Client: The target is an SgrR family transcriptional regulator from Vibrio: MNEANVRRLQHLLNKYHLYQTYSVVIDELEDVLATSRRNTSTIMKSLSDLDWIEWLPAVGRSKSSQLTVKRSLQDVILQVSRTELAQGRFTLITKLLETYGHTTVKALALATEQQNQWNEKITNCL

The starting minibinder is: SNKKIIRNMKRRIKKALKKAEENGGEDEEEIIREAIEELIEIAKEQGNPDLTDFLKTIAESPELQKFFVPLLSLL

Here is the predicted structure of the unmutated complex.
Amino acid sequence: MNEANVRRLQHLLNKYHLYQTYSVVIDELEDVLATSRRNTSTIMKSLSDLDWIEWLPAVGRSKSSQLTVKRSLQDVILQVSRTELAQGRFTLITKLLETYGHTTVKALALATEQQNQWNEKITNCL
Amino acid sequence: SNKKIIRNMKRRIKKALKKAEENGGEDEEEIIREAIEELIEIAKEQGNPDLTDFLKTIAESPELQKFFVPLLSLL
Repeated sequence: MNEANVRRLQHLLNKYHLYQTYSVVIDELEDVLATSRRNTSTIMKSLSDLDWIEWLPAVGRSKSSQLTVKRSLQDVILQVSRTELAQGRFTLITKLLETYGHTTVKALALATEQQNQWNEKITNCL
Repeated sequence: SNKKIIRNMKRRIKKALKKAEENGGEDEEEIIREAIEELIEIAKEQGNPDLTDFLKTIAESPELQKFFVPLLSLL
């Protein structure tokens, strides 16, 4: 479910910076995701299949996996919203905007040097 | 169809942005909100309550309106 995966990505981003690679043990991920080891592995695989993270599980002698978060909350909310709009579905978008929309808008506002460029792009694209 | 709904939303928002640009950027939020309220009435007439709820959520928050416009540009 994409809503649950957005929440799970938020939990990872609360601890791990975007685009930085971390050596993490599974127990740490269990704590971050607040769930069992089996469910943690399932979640990490699902996020990796979505290409939202890169996760290389521990192999051989190493007990540490390698984790890189590849997408921001803004990017995944936009991606999910675009997919839902294309299919004429609005309920999930409404919930995501109510839950995360102010964070997404703040991220756009922090890129204030591009505000005029954004307005021109949107006018020309629409 | 979904393409028609998206195309109509894009068209009306583009018209609103052009009107706001012609006013030198004055009242942009009001002009966009008015376009969204027109879309709400269209969604009600089409019997589409999920779209109606989505647009009402956007219309009640200027912050979410700033998200809505970039979302449309990605389609």

Consultant: The structures and binding outcomes here are all computed, and nothing has been measured.

Client: What do K10->I, F54->I and F67->Y do to the binder?

Consultant: They are predicted to impair binding severely, leaving no reliable pose. In the starting design, helix 3's F54 rests on target F90 and I93, helix 4's F67 on L97, and helix 1's K10 makes no lasting contact. Disturbing both hydrophobic contacts may be the cause.

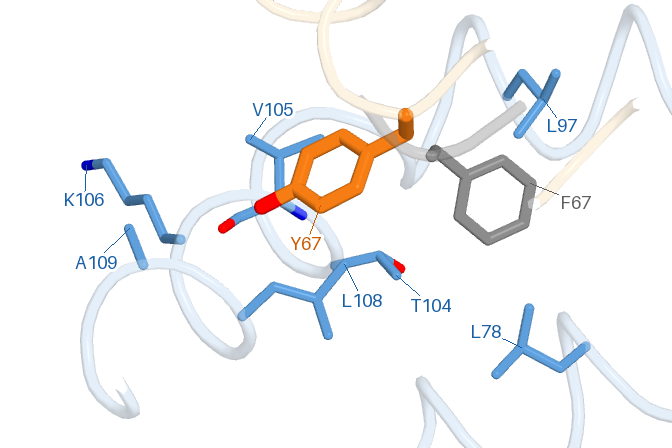
F67->Y overlaid on the earlier pose near target L97, V105 and L108, with the old side chain gray, the new orange and target residues blue. Each close-up shows one of several predicted models, with close polar atoms joined by dashes; the text goes by what most predictions agree on, which may be fewer bonds.

Client: What about F67->Y with V69->I, both in helix 4?

Consultant: This mutant is predicted to bind more weakly. The binder shifts, and Y67 meets target A109 instead of L97, while position 69 stays uninvolved. The added hydroxyl may suit the nonpolar site poorly.

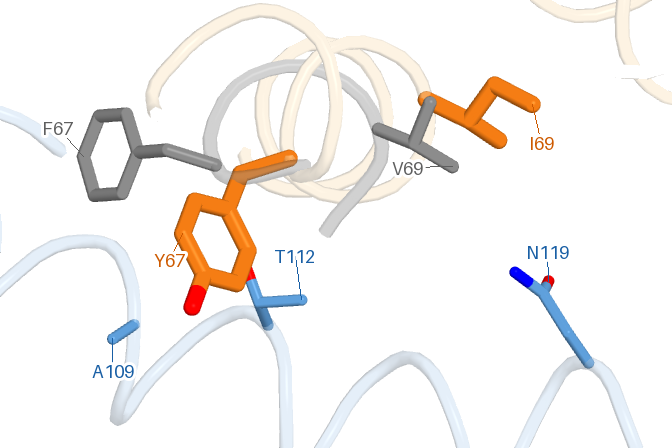
F67->Y and V69->I near target A109 and T112.

Client: And I58->E with L72->D?

Consultant: These are expected to hurt badly, and no dependable pose emerges. Helix 3's I58 only grazes target L97, and helix 4's L72 has no stable contact, so the interface explains little. The new charges might disrupt the binder's own packing.

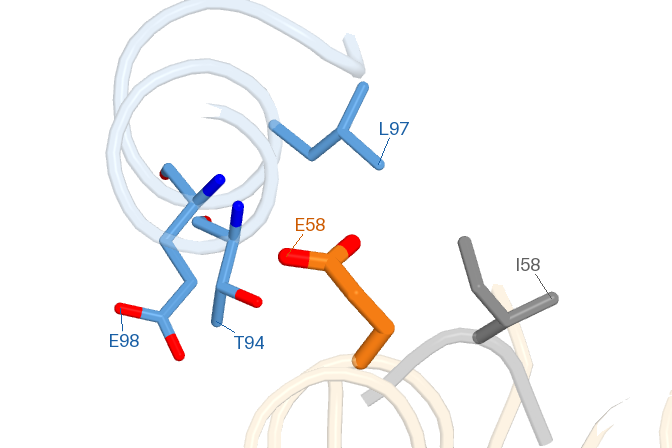
I58->E near target T94, L97 and E98.

Client: How do K14->M and V69->M fare?

Consultant: Predicted binding is essentially unchanged. Neither position, in helices 1 and 4, engages the target before or after. The pose shifts, with binder F68 taking over from F67 against target L97. The starting design remains the running best.

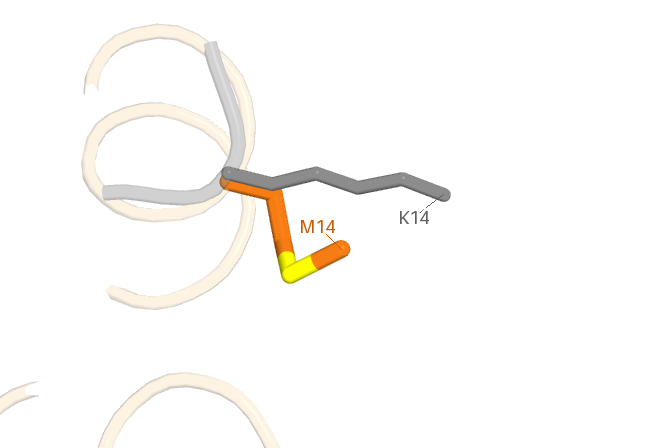
K14->M, with no target residue close enough to draw.

Client: What about K14->V with F54->D?

Consultant: The pair is predicted to impair binding greatly, with no credible pose. K14 has no steady contact to lose, so the likelier cause is a carboxylate replacing the ring against target F90 and I93.

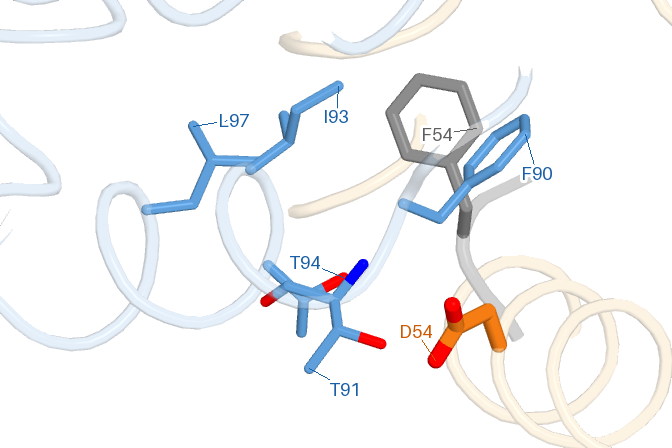
F54->D near target F90 and I93.

Client: And L17->T with D50->H?

Consultant: Binding is predicted to weaken. Position 50 in helix 3 keeps its hydrogen bond to target T91, and position 17 in helix 1 stays clear of the target. The contacts do not explain the loss.

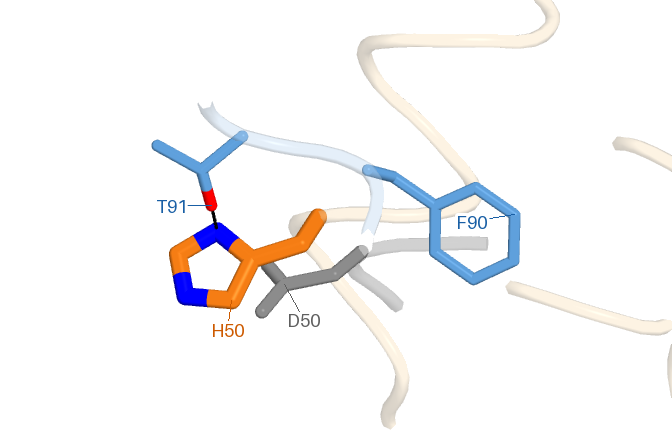
D50->H near target F90 and T91.

Client: What happens with T57->Y and L74->M?

Consultant: This mutant is predicted to bind more tightly and becomes the running best. In helix 3, T57 merely brushes the target, whereas Y57 lies against L97 and E98 and hydrogen-bonds to the L97 backbone. In helix 4, M74 turns a glancing contact into packing against target R82, T112 and Q115. Longer reach may help at either position.

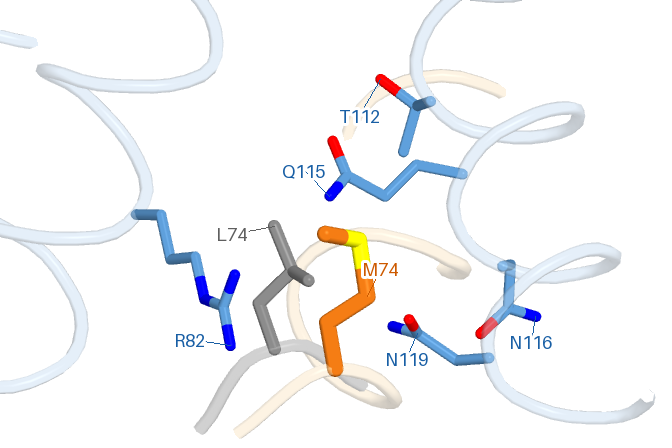
L74->M near target R82, T112 and Q115.

Client: From there, what about Y57->R and K66->W?

Consultant: They are expected to hurt considerably. R57 forms a salt bridge with target E98 but gives up both the packing and the hydrogen bond at L97, probably a poor exchange. In helix 4, W66 only skims the target, as K66 does.

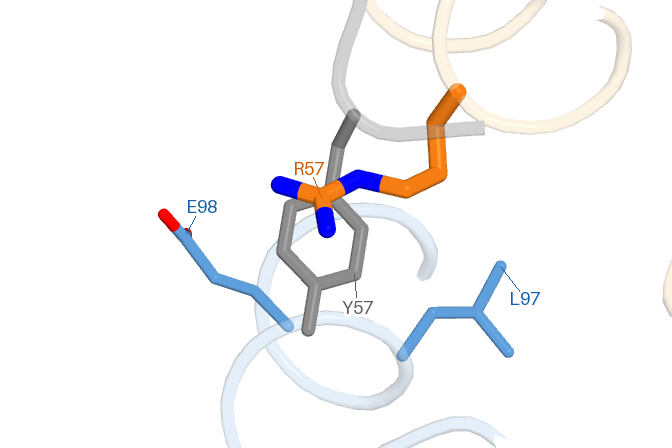
Y57->R near target L97 and E98.

Client: And F67->N, L72->V and M74->L?

Consultant: These helix 4 mutations are predicted to impair binding. The pose shifts, and N67 hydrogen-bonds to the target's L97 backbone but loses the ring's contacts with S81 and L108. L74 leaves T112 and Q115 for L78 and L108, and V72 loses a faint touch on L85. Reduced hydrophobic bulk may contribute.

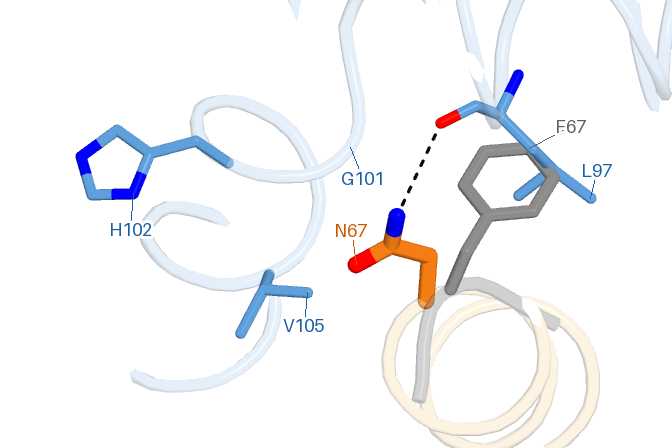
F67->N near target L97, G101 and V105.

Client: How about L64->R with M74->E?

Consultant: Much weaker binding is predicted. In helix 4, R64 loses leucine's contact with target V105, and E74 trades methionine's packing for a salt bridge to R82. Again, a charge pair seems not to repay lost packing.

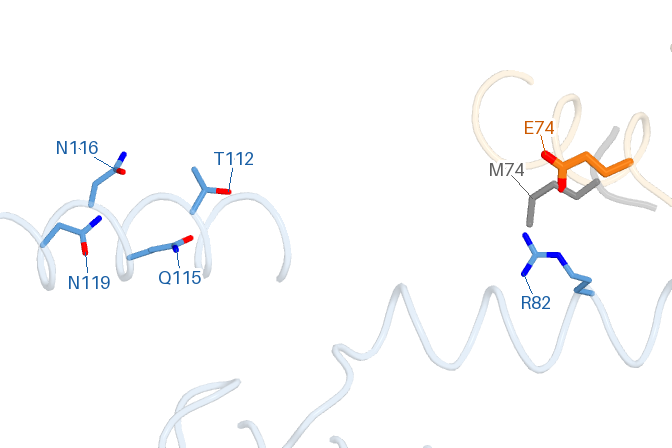
M74->E near target R82, T112 and Q115.

Client: What do N2->V, L51->D and L75->R do?

Consultant: They are expected to hurt severely, leaving the pose unresolved. Valine in helix 1 cannot make asparagine's side-chain hydrogen bond to the target's Q87 backbone. Charges also replace helix 3's L51, against target F90, and the terminal loop's L75, against L85 and A86. Those nonpolar surfaces probably tolerate charge poorly.

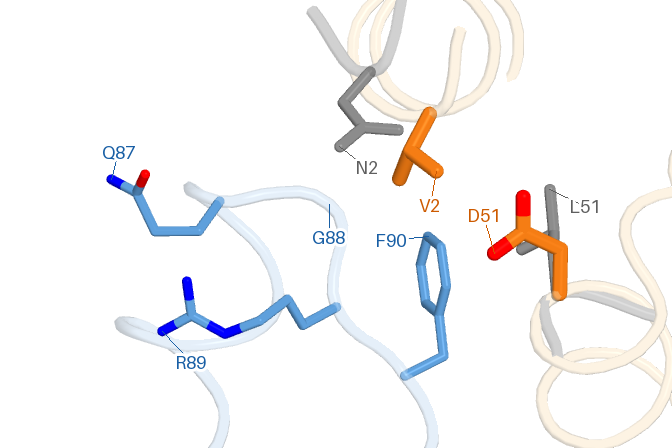
N2->V and L51->D near target Q87, G88 and F90.

Client: And Y57->W, I58->V and E63->D?

Consultant: This mutant is predicted to bind more weakly. W57 still covers target L97 and E98 and adds T94, but lacks the backbone hydrogen bond. The shorter V58 leaves L97, and helix 4's D63 scarcely reaches V105 and K106, where glutamate packs. Any of these could matter.

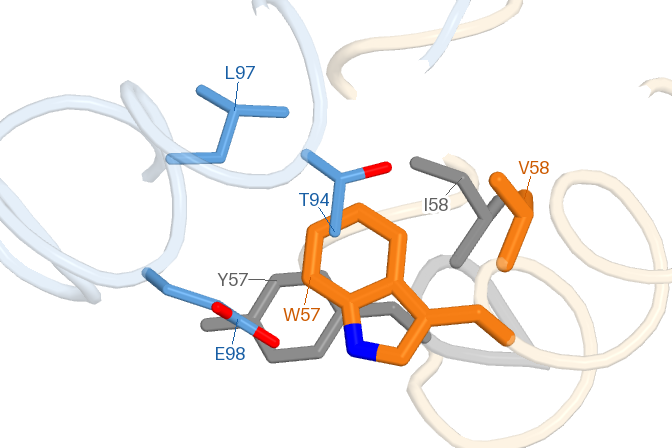
Y57->W and I58->V near target T94, L97 and E98.

Client: What about Y57->F with F68->W?

Consultant: The combination is predicted to impair binding sharply, and no trustworthy pose remains. F57 lacks the hydroxyl for bonding to the target's L97 backbone. Tryptophan may also be too bulky where helix 4's F68 meets target L85.

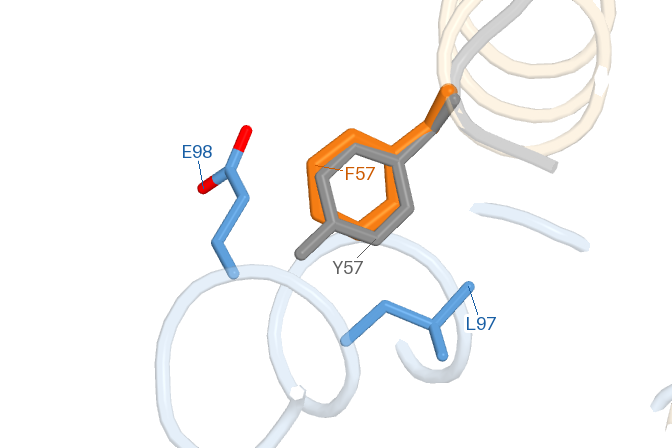
Y57->F near target L97 and E98.

Client: How do P70->N and L75->I fare?

Consultant: They are predicted to improve binding, giving a new running best. N70 keeps proline's packing on target T112 and N116 and adds hydrogen bonds to both and to E113, so an amide seems to suit this polar patch. I75 retains the contacts with L85 and A86. Binder I13, K14 and L17 in helix 1 also now meet target W118.

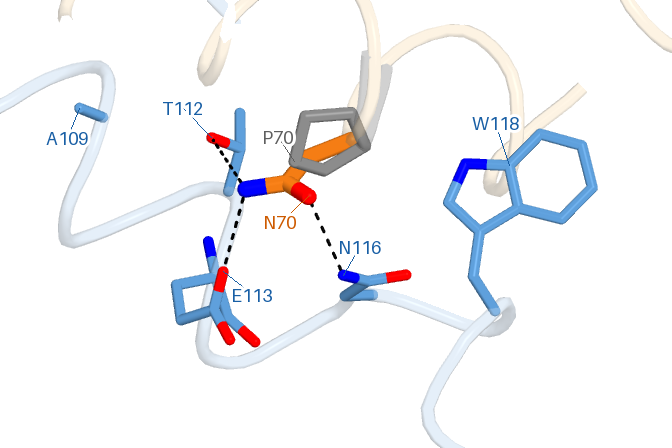
P70->N near target T112, E113 and N116.

Client: And N2->K, L64->S and F67->L?

Consultant: This mutant is predicted to bind more tightly and takes over as the running best. L67 keeps target L97 and L108 and exchanges T112 for A109, so that site apparently needs no aromatic ring. K2 loses the Q87 hydrogen bond but stays on G88, while S64 gives up most of leucine's contact. Binder Y57 now reaches target V105. No single mutation can be credited.

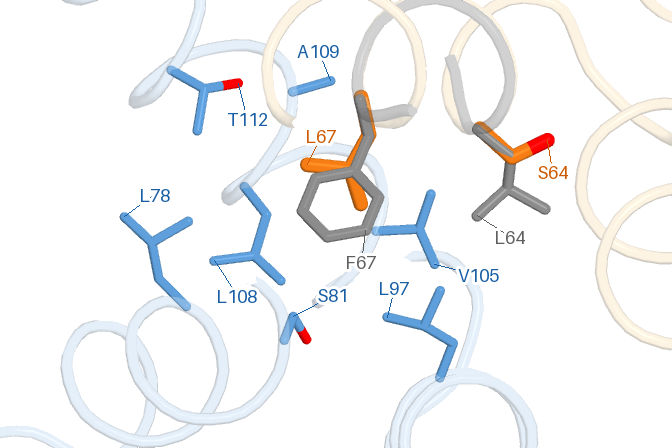
F67->L and L64->S near target L97, V105, L108 and A109.

Client: What about I58->G with L67->I?

Consultant: They are expected to hurt a great deal. I67 swaps target A109 for V105, G58 loses a light touch on L97, and the shifted pose pulls binder K10 and I13 off target W118. Glycine may destabilize helix 3, or isoleucine's branching may fit poorly.

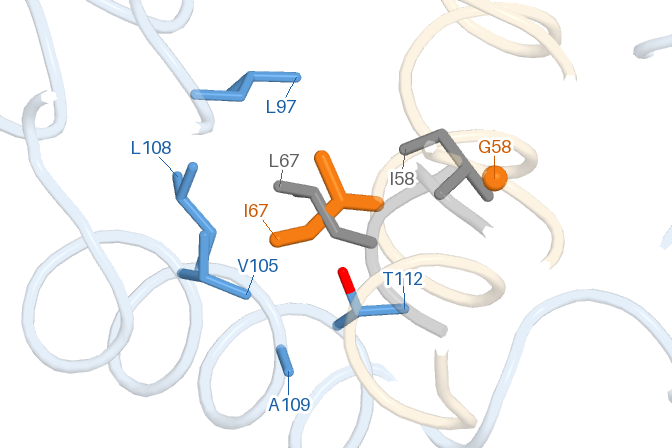
L67->I and I58->G near target L97, V105 and L108.

Client: And I6->V with Q46->A?

Consultant: These are predicted to make little difference, so neither is kept. Helix 1's I6 packs against target L85, G88 and F90, and the smaller valine makes only light contact, apparently at little cost. Position 46 in helix 2 stays off the interface.

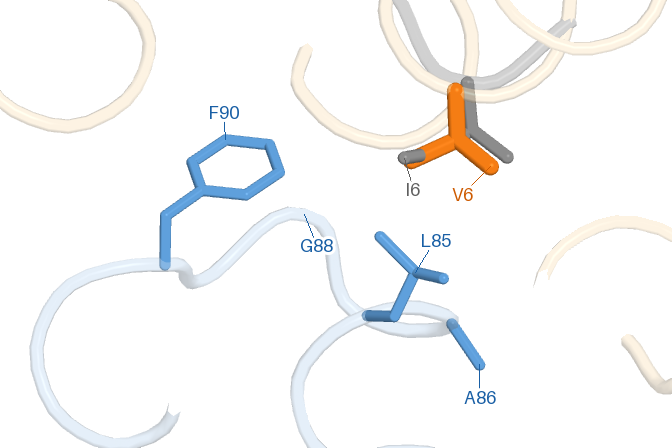
I6->V near target L85, G88 and F90.

Client: What happens with L51->Q and I75->E?

Consultant: Binding is predicted to be far weaker. Q51 still touches target F90, but E75 keeps only A86 and loses L85. Helix 1 also loses contacts with target W118. Polar side chains probably serve these hydrophobic patches poorly.

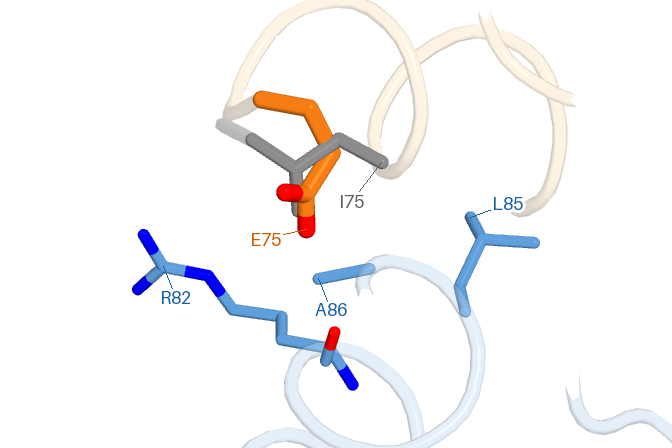
I75->E near target R82, L85 and A86.

Client: Which design is best overall?

Consultant: The one carrying N2->K, T57->Y, L64->S, F67->L, P70->N, L74->M and L75->I. It is predicted to bind far more tightly than the start, with a confidently modelled interface.

Its sequence is: SKKKIIRNMKRRIKKALKKAEENGGEDEEEIIREAIEELIEIAKEQGNPDLTDFLKYIAESPESQKLFVNLLSMI

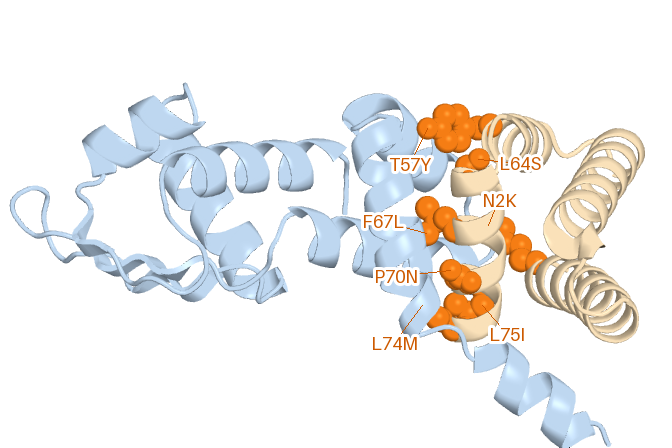
The final complex, with the target pale blue, the binder pale orange and the changed side chains as orange spheres.

Client: What does this target want from a binder?

Consultant: The predictions favor hydrophobic coverage edged with hydrogen bonds, though the mutations come in groups, so individual roles are inferred. Binder L51 and F54 cover target F90, with F54 also on I93. Leucine at 67 suits target L97, L108 and A109, and isoleucine at 75 suits L85 and A86. Methionine at 74 reaches target R82, T112 and Q115, while helix 1 rests against W118.

For hydrogen bonds, they favor tyrosine at 57, reaching the target's L97 backbone, and asparagine at 70, beside T112 and N116, with D50 bonding to T91.

They disfavor polar or charged replacements at binder positions 51, 54, 67 and 75, glutamate or glycine at 58, and giving up packing for a salt bridge at 57 or 74.